The target is a transcriptional regulator of the MarR family, a group of DNA-binding proteins common in bacteria. Its binding site combines a largely helical stretch near the C-terminus with a patch of helix and loop residues from earlier in the chain.

Target sequence: MAAEPKARTAPAAPEAPPSPSPSPEPALARVQALPSWLLNRASARGRRLVTEALARDGMRMAHHAVLSAVADLGPVAQAELGRTTGFDPKDMVGLLNDLQAQDLVSRAPDPADRRKNAITITPAGRRRLAKLAELGDEANEALLAPLTPAERTLFVALLTRVVEGDD

The starting design is an 84-residue minibinder: MSADEQAEELLERLKALLAELEKHGPNAKWATYTIKQIMKGMKNFSAEEKIMVLEVAIEVAKSALKKAEKGKSDSSSIAAFYRD

Computed backbone of the complex, before any changes:
């Protein structure tokens, strides 16, 4: 009657003939070549390039993201901005305060519920957003510079398919 | 069929899918924009290059349309990009 944990413990002792040694593939290099790892590296490079480009205009990525969302959704309640962007309420308050202080957004009572404020992009906000879009385009041109125009278009299409793929 | 004819046929198929996708409004906003940008980007490509891109774009449009018909939103969280 064998009561013992078979080598369920770390395989301290094989019960069968020794297995052949694993292939001498470089394990770290294999991990670094995985598509998921490559995507992470590409994302990090892209984020760095965009951050640097926006910083040349004194803008941070979070503020640019919120300003873009206000441009698309406004007039919009702050809670709806939070749900759409994923920023928590405390961060959203700070980001909107910073944008309002620069006259890039404005707040006014929501016509549908006067206890709430609706956030709207200002004319100065739209001008700033157009400039930031140019900087973002420049950063993404630099990211994709190793690719030909046809390769860039195909790359974006393939990435889109991966991002939007069926579950 | 020549490459030019094949590319034109694929383009017409993509345009039809895009028209269907546009009927779903906000649920397909990002996918609609993305497919339109792909179509702009290939304007001056060779027929062979267009075929490659169009075959992928059609699959993107089909997937987006399937999601839109189920009522799924195509929006994504901007804040998640920051968490890395």
């Amino acid at each position: 009657m064998a009561a013992e944990p078979k080598a369920r413990t770390a395989p301290a002792a094989p019960e069968a003939p020794p297995s052949p040694s694993p292939s001498p593939e470089p394990a770290l290099a294999r991990v670094q070549a995985l598509p998921s790892w490559l995507l992470n590296r590409a994302s990090a490079r892209g984020r760095r390039l965009v951050t640097e480009a926006l910083a040349r205009d004194g803008m941070r990525m979070a503020h640019h993201a919120v300003l873009s969302a206000v441009a698309d959704l406004g007039p919009v309640a702050q809670a709806e901005l939070g749900r759409t962007t994923g920023f928590d309420p405390k961060d959203m308050v700070g980001l909107l305060n910073d944008l309002q202080a620069q006259d890039l957004v404005s707040r006014a009572p929501d016509p549908a519920d006067r206890r709430k404020n609706a956030i709207t992009i200002t004319p100065a906000g739209r001008r700033r957003l157009a400039k930031l879009a140019e900087l973002g385009d420049e950063a993404n041109e630099a990211l994709l510079a190793p690719l030909t125009p046809a390769e860039r278009t195909l790359f974006v299409a393939l990435l889109t398919r991966v991002v939007e793929g069926d579950d | 069929m020549s490459a030019d004819e094949q590319a034109e046929e694929l383009l017409e198929r993509l345009k039809a899918l895009l028209a269907e996708l546009e009927k779903h409004g906000p649920n397909a906003k990002w996918a609609t924009y993305t497919i339109k940008q792909i179509m702009k980007g290939m304007k001056n490509f060779s027929a062979e290059e267009k075929i490659m891109v169009l075959e992928v774009a059609i699959e993107v449009a089909k997937s987006a349309l399937k999601k839109a018909e189920k009522g799924k939103s195509d929006s994504s969280s901007i804040a998640a990009f920051y968490r890395d």

Binder helices 2 and 3 lie along the target from Pro149 to Asp166, while helix 4 meets target Arg47, Met61, Ala62 and the segment from Thr85 to Phe87. Each trial makes replacements in the parent sequence, the best binder so far, and is judged against it. Every structure and every effect on binding described here comes from computation, not experiment.

## Trial 1: Positions 38 and 49

What does Ile38Glu + Glu49Lys do to binding?

Result: Predicted affinity falls. In the parent sequence, Ile38 rests on target Ala157 and Glu49 on target Ala150. The variant cannot be placed reliably, so its contacts are unknown. A charge against alanine's methyl group could be costly, but the charge reversal at 49 may also contribute.

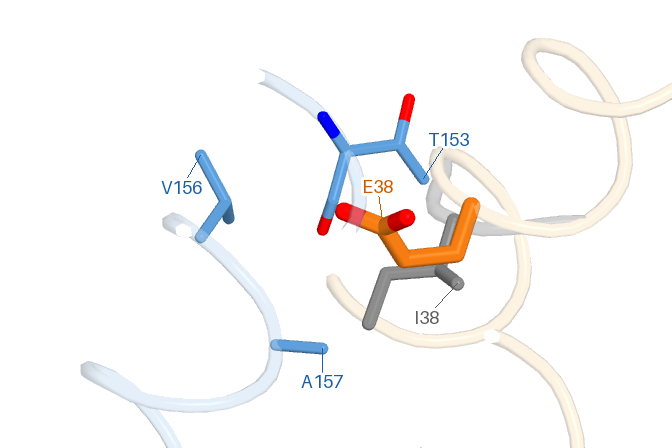
Ile38Glu, laid onto the parent's pose near target Thr153, Val156 and Ala157, with the old side chain gray, the new one orange and target residues blue. Only one of the repeated predictions is pictured each time, with dashes for its possible hydrogen bonds; a bond that most other predictions lack is treated as absent in the text.

## Trial 2: Position 30

How does Trp30Phe, a smaller aromatic in helix 2, fare?

Result: Predicted binding is essentially unchanged. Both side chains lie against target Thr160 and Glu164, so a single ring seems sufficient. The parent sequence keeps Trp30.

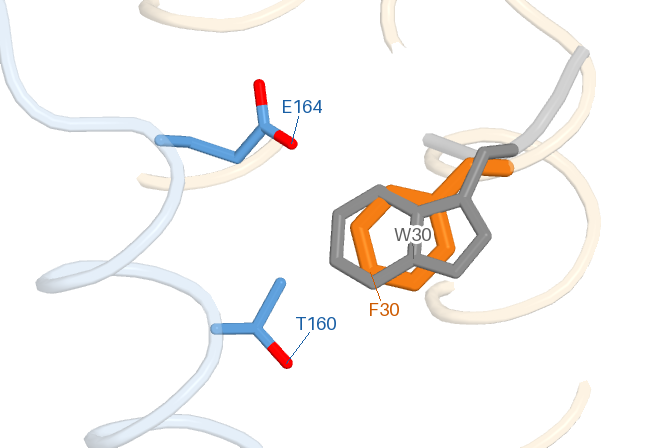
Trp30Phe with target Thr160 and Glu164.

## Trial 3: Positions 38 and 41

What follows from Ile38Tyr + Gly41Tyr in helix 2?

Result: The pair is predicted to weaken binding. Ile38 sits on target Ala157, and Gly41 only grazes target Thr153. No dependable model of the new complex emerges. Two large rings may crowd the closely approaching helices, though neither can be blamed individually.

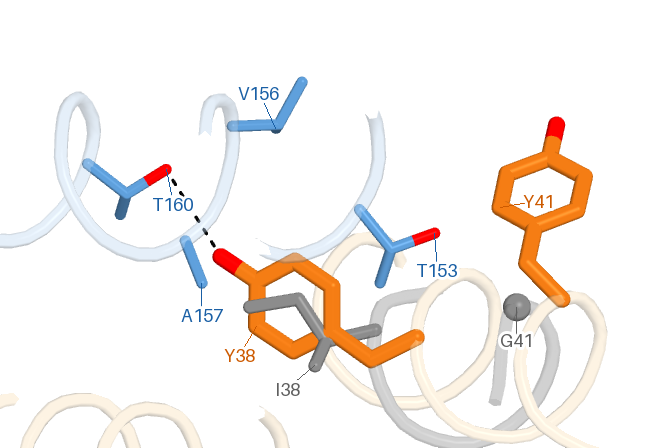
Ile38Tyr + Gly41Tyr near target Thr153, Val156, Ala157 and Thr160.

## Trial 4: Positions 29 and 45

Does Lys29Leu + Phe45Tyr help or hinder?

Result: Predicted affinity drops. Lys29, in helix 2, has no lasting contact with the target, whereas the loop residue Phe45 covers target Pro149, Ala150 and Thr153. The variant's placement is uncertain. An added hydroxyl may suit that largely nonpolar patch poorly, but an effect of Leu29 cannot be excluded.

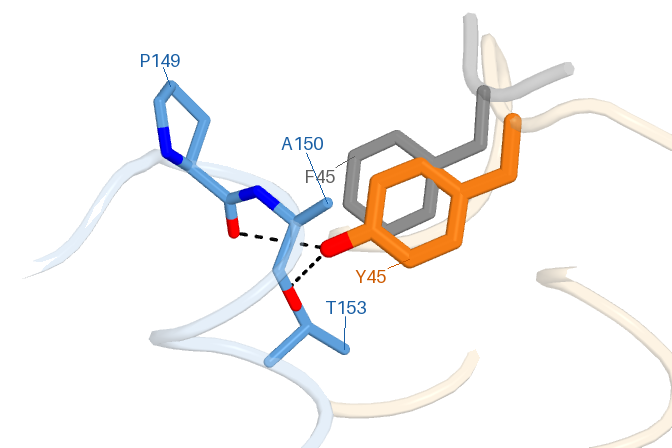
Phe45Tyr beside target Pro149, Ala150 and Thr153.

## Trial 5: Positions 81 and 82

How does helix 4 respond to Phe81Tyr + Tyr82Trp?

Result: Predicted affinity holds about level. Tyr81 keeps phenylalanine's contacts with target Arg47 and Met61 and adds a hydrogen bond to the Arg47 backbone. Trp82 stays on target Met61, but trades Ala62, Phe87 and a hydrogen bond to the Met61 backbone for contact with Ala65. Gains and losses may cancel, and neither replacement is kept.

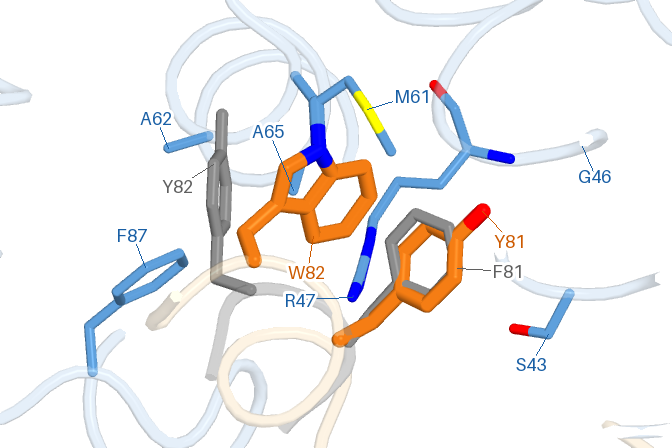
Phe81Tyr + Tyr82Trp among target Arg47, Met61, Ala62, Ala65 and Phe87.

## Trial 6: Positions 45 and 79

What is the effect of Phe45Tyr + Ala79Thr?

Result: Binding is predicted to weaken. Phe45 normally covers the patch around target Ala150. Ala79, in helix 4, forms a backbone-to-backbone hydrogen bond with target Thr85 and nestles against Gly86 and Phe87, where branched threonine might fit poorly. The variant has no trustworthy pose. Tyr45 now appears in two weaker pairs, which makes it suspect without isolating it.

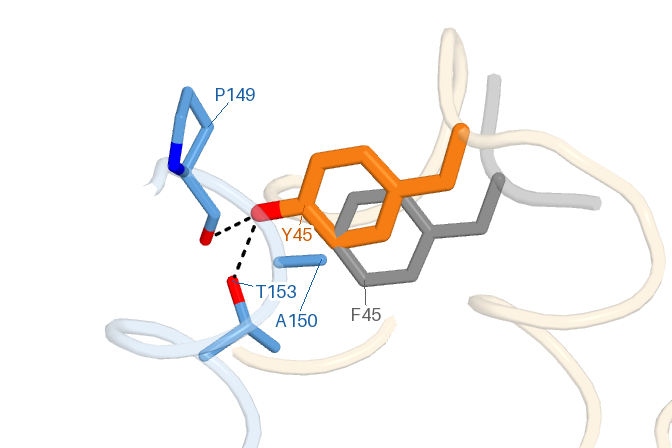
Phe45Tyr with target Pro149, Ala150 and Thr153.

## Trial 7: Positions 38 and 59

Where does Ile38Tyr + Glu59Gln leave the design?

Result: Its predicted affinity is lower. Besides changing the contact with target Ala157, the pair removes a negative charge from helix 3, where Glu59 lies against target Arg161. The new arrangement cannot be modelled with confidence. Every variant lacking Ile38 has lost ground, suggesting a preference for a mid-sized nonpolar residue, although each carries a second replacement.

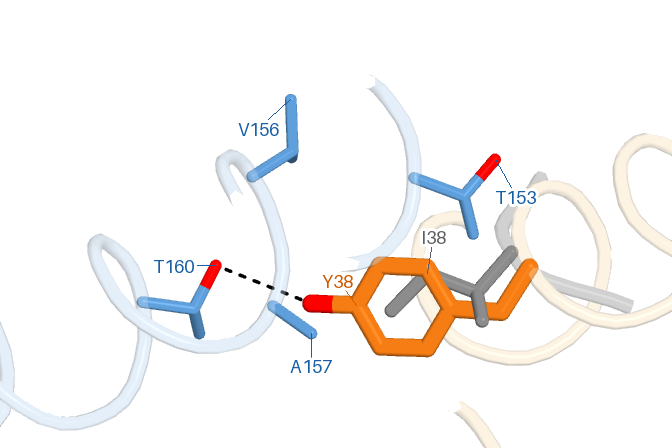
Ile38Tyr near target Thr153, Val156, Ala157 and Thr160.

## Trial 8: Position 63

What happens with Ser63Leu in helix 3?

Result: This replacement is predicted to strengthen binding. Ser63 hydrogen-bonds to target Asp166 and to the backbone of target Glu164. Leucine gives up both bonds and packs against Glu164 instead. Glutamate has a nonpolar stem, and covering it may be worth more than hydrogen bonds that water could equally supply. Leu63 joins the parent sequence.

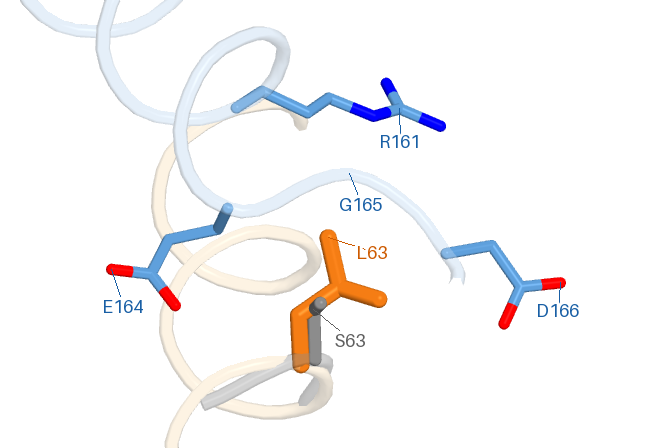
Ser63Leu beside target Arg161, Glu164, Gly165 and Asp166.

## Trial 9: Position 83

Does Arg83Met, in the loop after helix 4, make a difference?

Result: Predicted affinity hardly moves. Arg83 has no consistent target partner here, while methionine reaches target Phe87. Methionine generally suits aromatic neighbors, but this contact brings no evident benefit, and Arg83 stays.

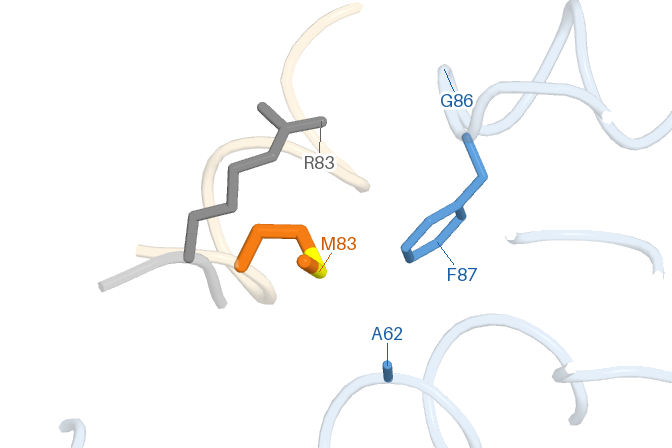
Arg83Met near target Ala62, Gly86 and Phe87.

## Trial 10: Position 78

What comes of Ile78Val in helix 4?

Result: Binding is predicted to stay much the same. Both residues touch target Thr85 and form a backbone-to-backbone hydrogen bond with it, which does not need isoleucine's extra carbon. Contacts gained elsewhere, including binder Trp30 with target Val163, make no clear difference. Ile78 is retained.

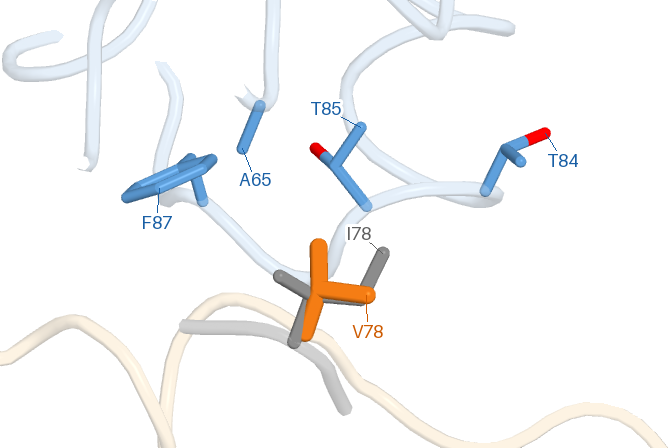
Ile78Val with target Ala65, Thr84, Thr85 and Phe87.

## Trial 11: Positions 56 and 67

How does Val56Met + Lys67Tyr in helix 3 turn out?

Result: Predicted affinity falls sharply. Val56 fits against target Ala157 and Leu158, while Lys67 forms a salt bridge with target Glu164 and a hydrogen bond to its backbone. No reliable complex is obtained for the variant. Methionine may overfill the space, and tyrosine cannot make the salt bridge, so either or both could be responsible.

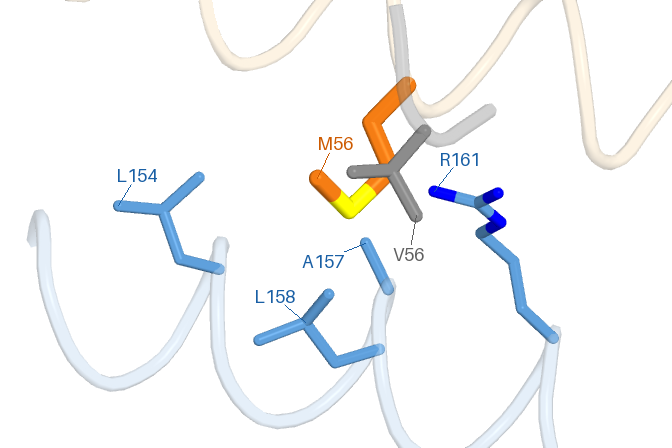
Val56Met near target Leu154, Ala157, Leu158 and Arg161.

## Trial 12: Position 53

What does Val53Trp do in helix 3?

Result: It is predicted to weaken binding greatly. Val53 lies against target Thr153 and Leu154, and with tryptophan the binder no longer takes a well-defined position. The loss belongs to this one replacement, probably because the double ring is too bulky for the gap between the helices.

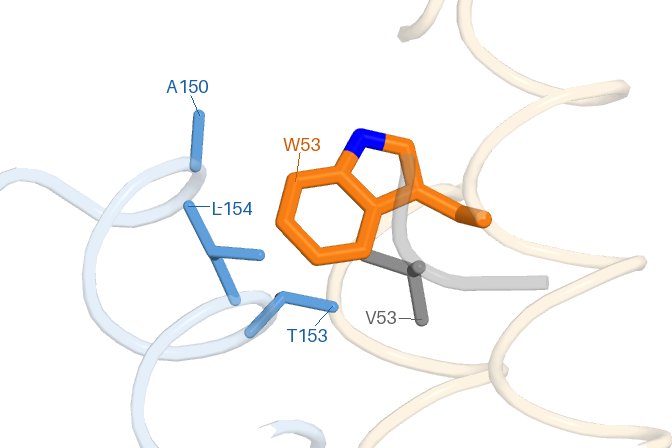
Val53Trp beside target Ala150, Thr153 and Leu154.

## Trial 13: Positions 76 and 81

How does Ser76Tyr + Phe81Leu compare?

Result: There is no appreciable change in predicted binding. The loop residue Ser76 has no stable target contact, but tyrosine reaches target Val163. Meanwhile Leu81 loses phenylalanine's contact with target Met61 and only brushes Arg47. One change may offset the other, or both may matter little. Neither is carried forward.

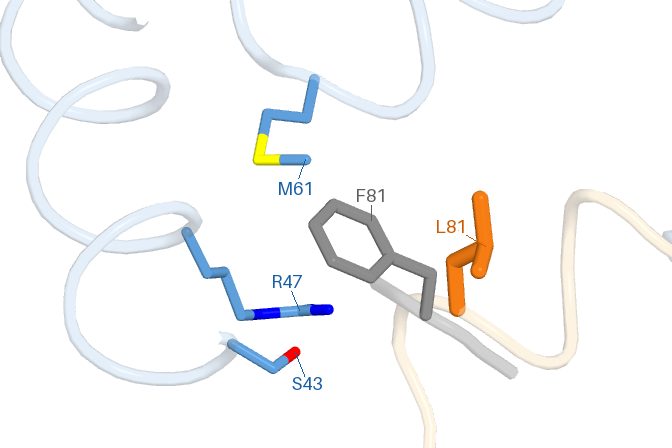
Phe81Leu near target Ser43, Arg47 and Met61.

## Trial 14: Positions 63 and 82

What is the outcome of Leu63Glu + Tyr82Ala?

Result: Predicted affinity declines. Glu63 still lies on target Glu164, as leucine does, but brings a negative charge close to target Asp166. Tyr82, which in this parent sequence touches target Met61 and Ala65, shrinks to an alanine that reaches only Met61. Repulsion and lost packing are both plausible causes.

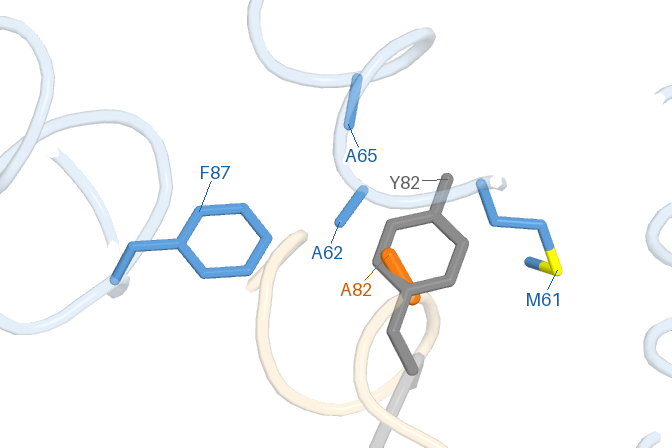
Tyr82Ala with target Met61, Ala62, Ala65 and Phe87.

## Trial 15: Positions 52 and 74

What effect does Met52Pro + Asp74Ser have?

Result: Predicted affinity rises substantially. The loop residue Asp74 sits close to the like charge of target Glu164, and serine exchanges that repulsion for a hydrogen bond. Position 52, in helix 3, only skims target Leu154 as either methionine or proline. Elsewhere, binder Ser77 gains a hydrogen bond to the target Thr85 backbone and Tyr82 reaches target Phe87, while Glu49 leaves target Ala150.

Charge relief is the readiest explanation, but proline could alter the helix, and the two are not tested apart. Both enter the parent sequence.

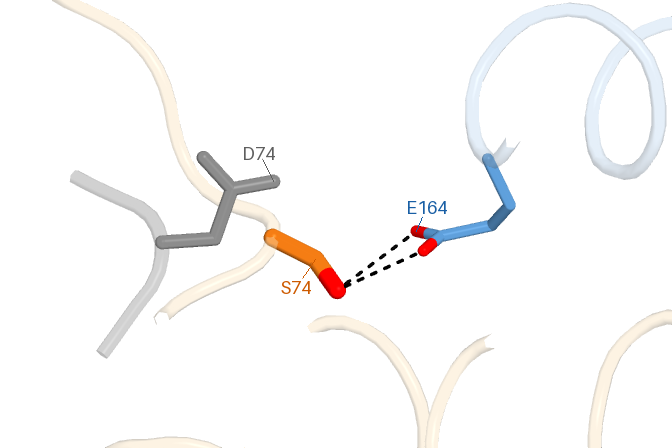
Asp74Ser beside target Glu164.

## Trial 16: Positions 30 and 53

How does Trp30Phe + Val53Ile fare?

Result: The combination is predicted to strengthen binding. The ring at 30 shifts from target Glu164 to Thr160, and Ile53 keeps valine's contacts with target Thr153 and Leu154. Binder Glu49 regains target Ala150, while Tyr82 loses target Phe87.

One extra carbon may fill the space at 53 better, where tryptophan seems to overfill it. Trp30Phe alone was neutral, which points toward Ile53, but that was in an earlier parent sequence, so the credit remains uncertain. Both are kept.

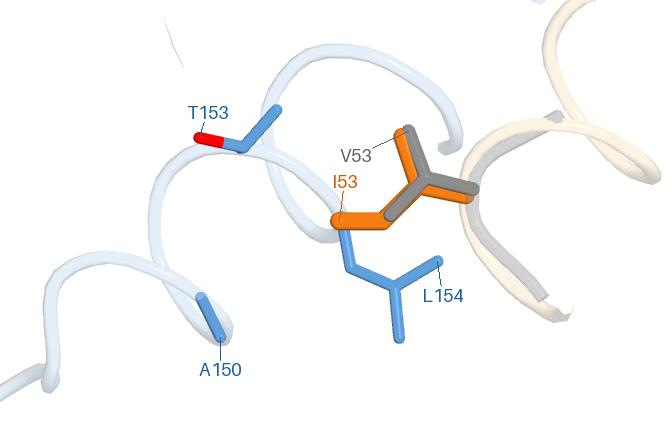
Val53Ile with target Ala150, Thr153 and Leu154.

## Trial 17: Position 34

Does Thr34Val in helix 2 alter binding?

Result: Predicted affinity is about the same. The two similarly shaped side chains both rest on target Thr160, suggesting that the hydroxyl matters little. Thr34 remains.

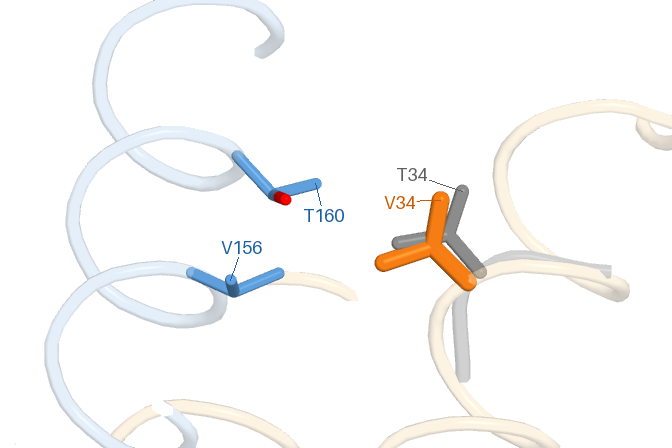
Thr34Val near target Val156 and Thr160.

## What the target wants

The best design carries Trp30Phe + Met52Pro + Val53Ile + Ser63Leu + Asp74Ser, and is predicted to bind much more strongly than the starting design, with a confidently modelled interface.

Final sequence: MSADEQAEELLERLKALLAELEKHGPNAKFATYTIKQIMKGMKNFSAEEKIPILEVAIEVAKLALKKAEKGKSSSSSIAAFYRD

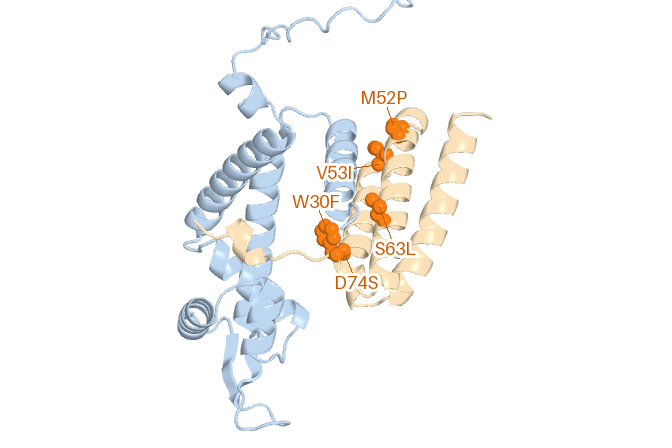
The final complex, with the target pale blue, the binder pale orange and the side chains that differ from the start as orange spheres.

Along the target helix from Pro149 to Arg161, the predictions favor close, mostly nonpolar packing from binder Ile38, Phe45, Ile53, Val56 and Val60, with Phe or Trp at 30 and Thr or Val at 34. Tryptophan at 53 is clearly disfavored. Charge or bulk at 38, tyrosine at 41 or 45, and methionine at 56 also look risky, though they appear only in pairs.

Around acidic target Glu164 and Asp166, the predictions favor leucine at binder position 63, a salt-bridging Lys67 and neutral serine at 74, adopted together with Pro52. The Ser74 hydrogen bond is not among the final model's contacts, so shedding the charge may matter more. Acidic side chains at 63 and 74 seem best avoided.

At the other patch, binder Ser77, Ile78 and Ala79 hydrogen-bond to the target Thr85 backbone, and Arg83 now does so to Gly86, while Phe81 and Tyr82 cover target Met61. The predictions tolerate several side chains here, including valine at 78, but lean toward keeping the backbone pairing, a small residue at 79 and a large aromatic at 82.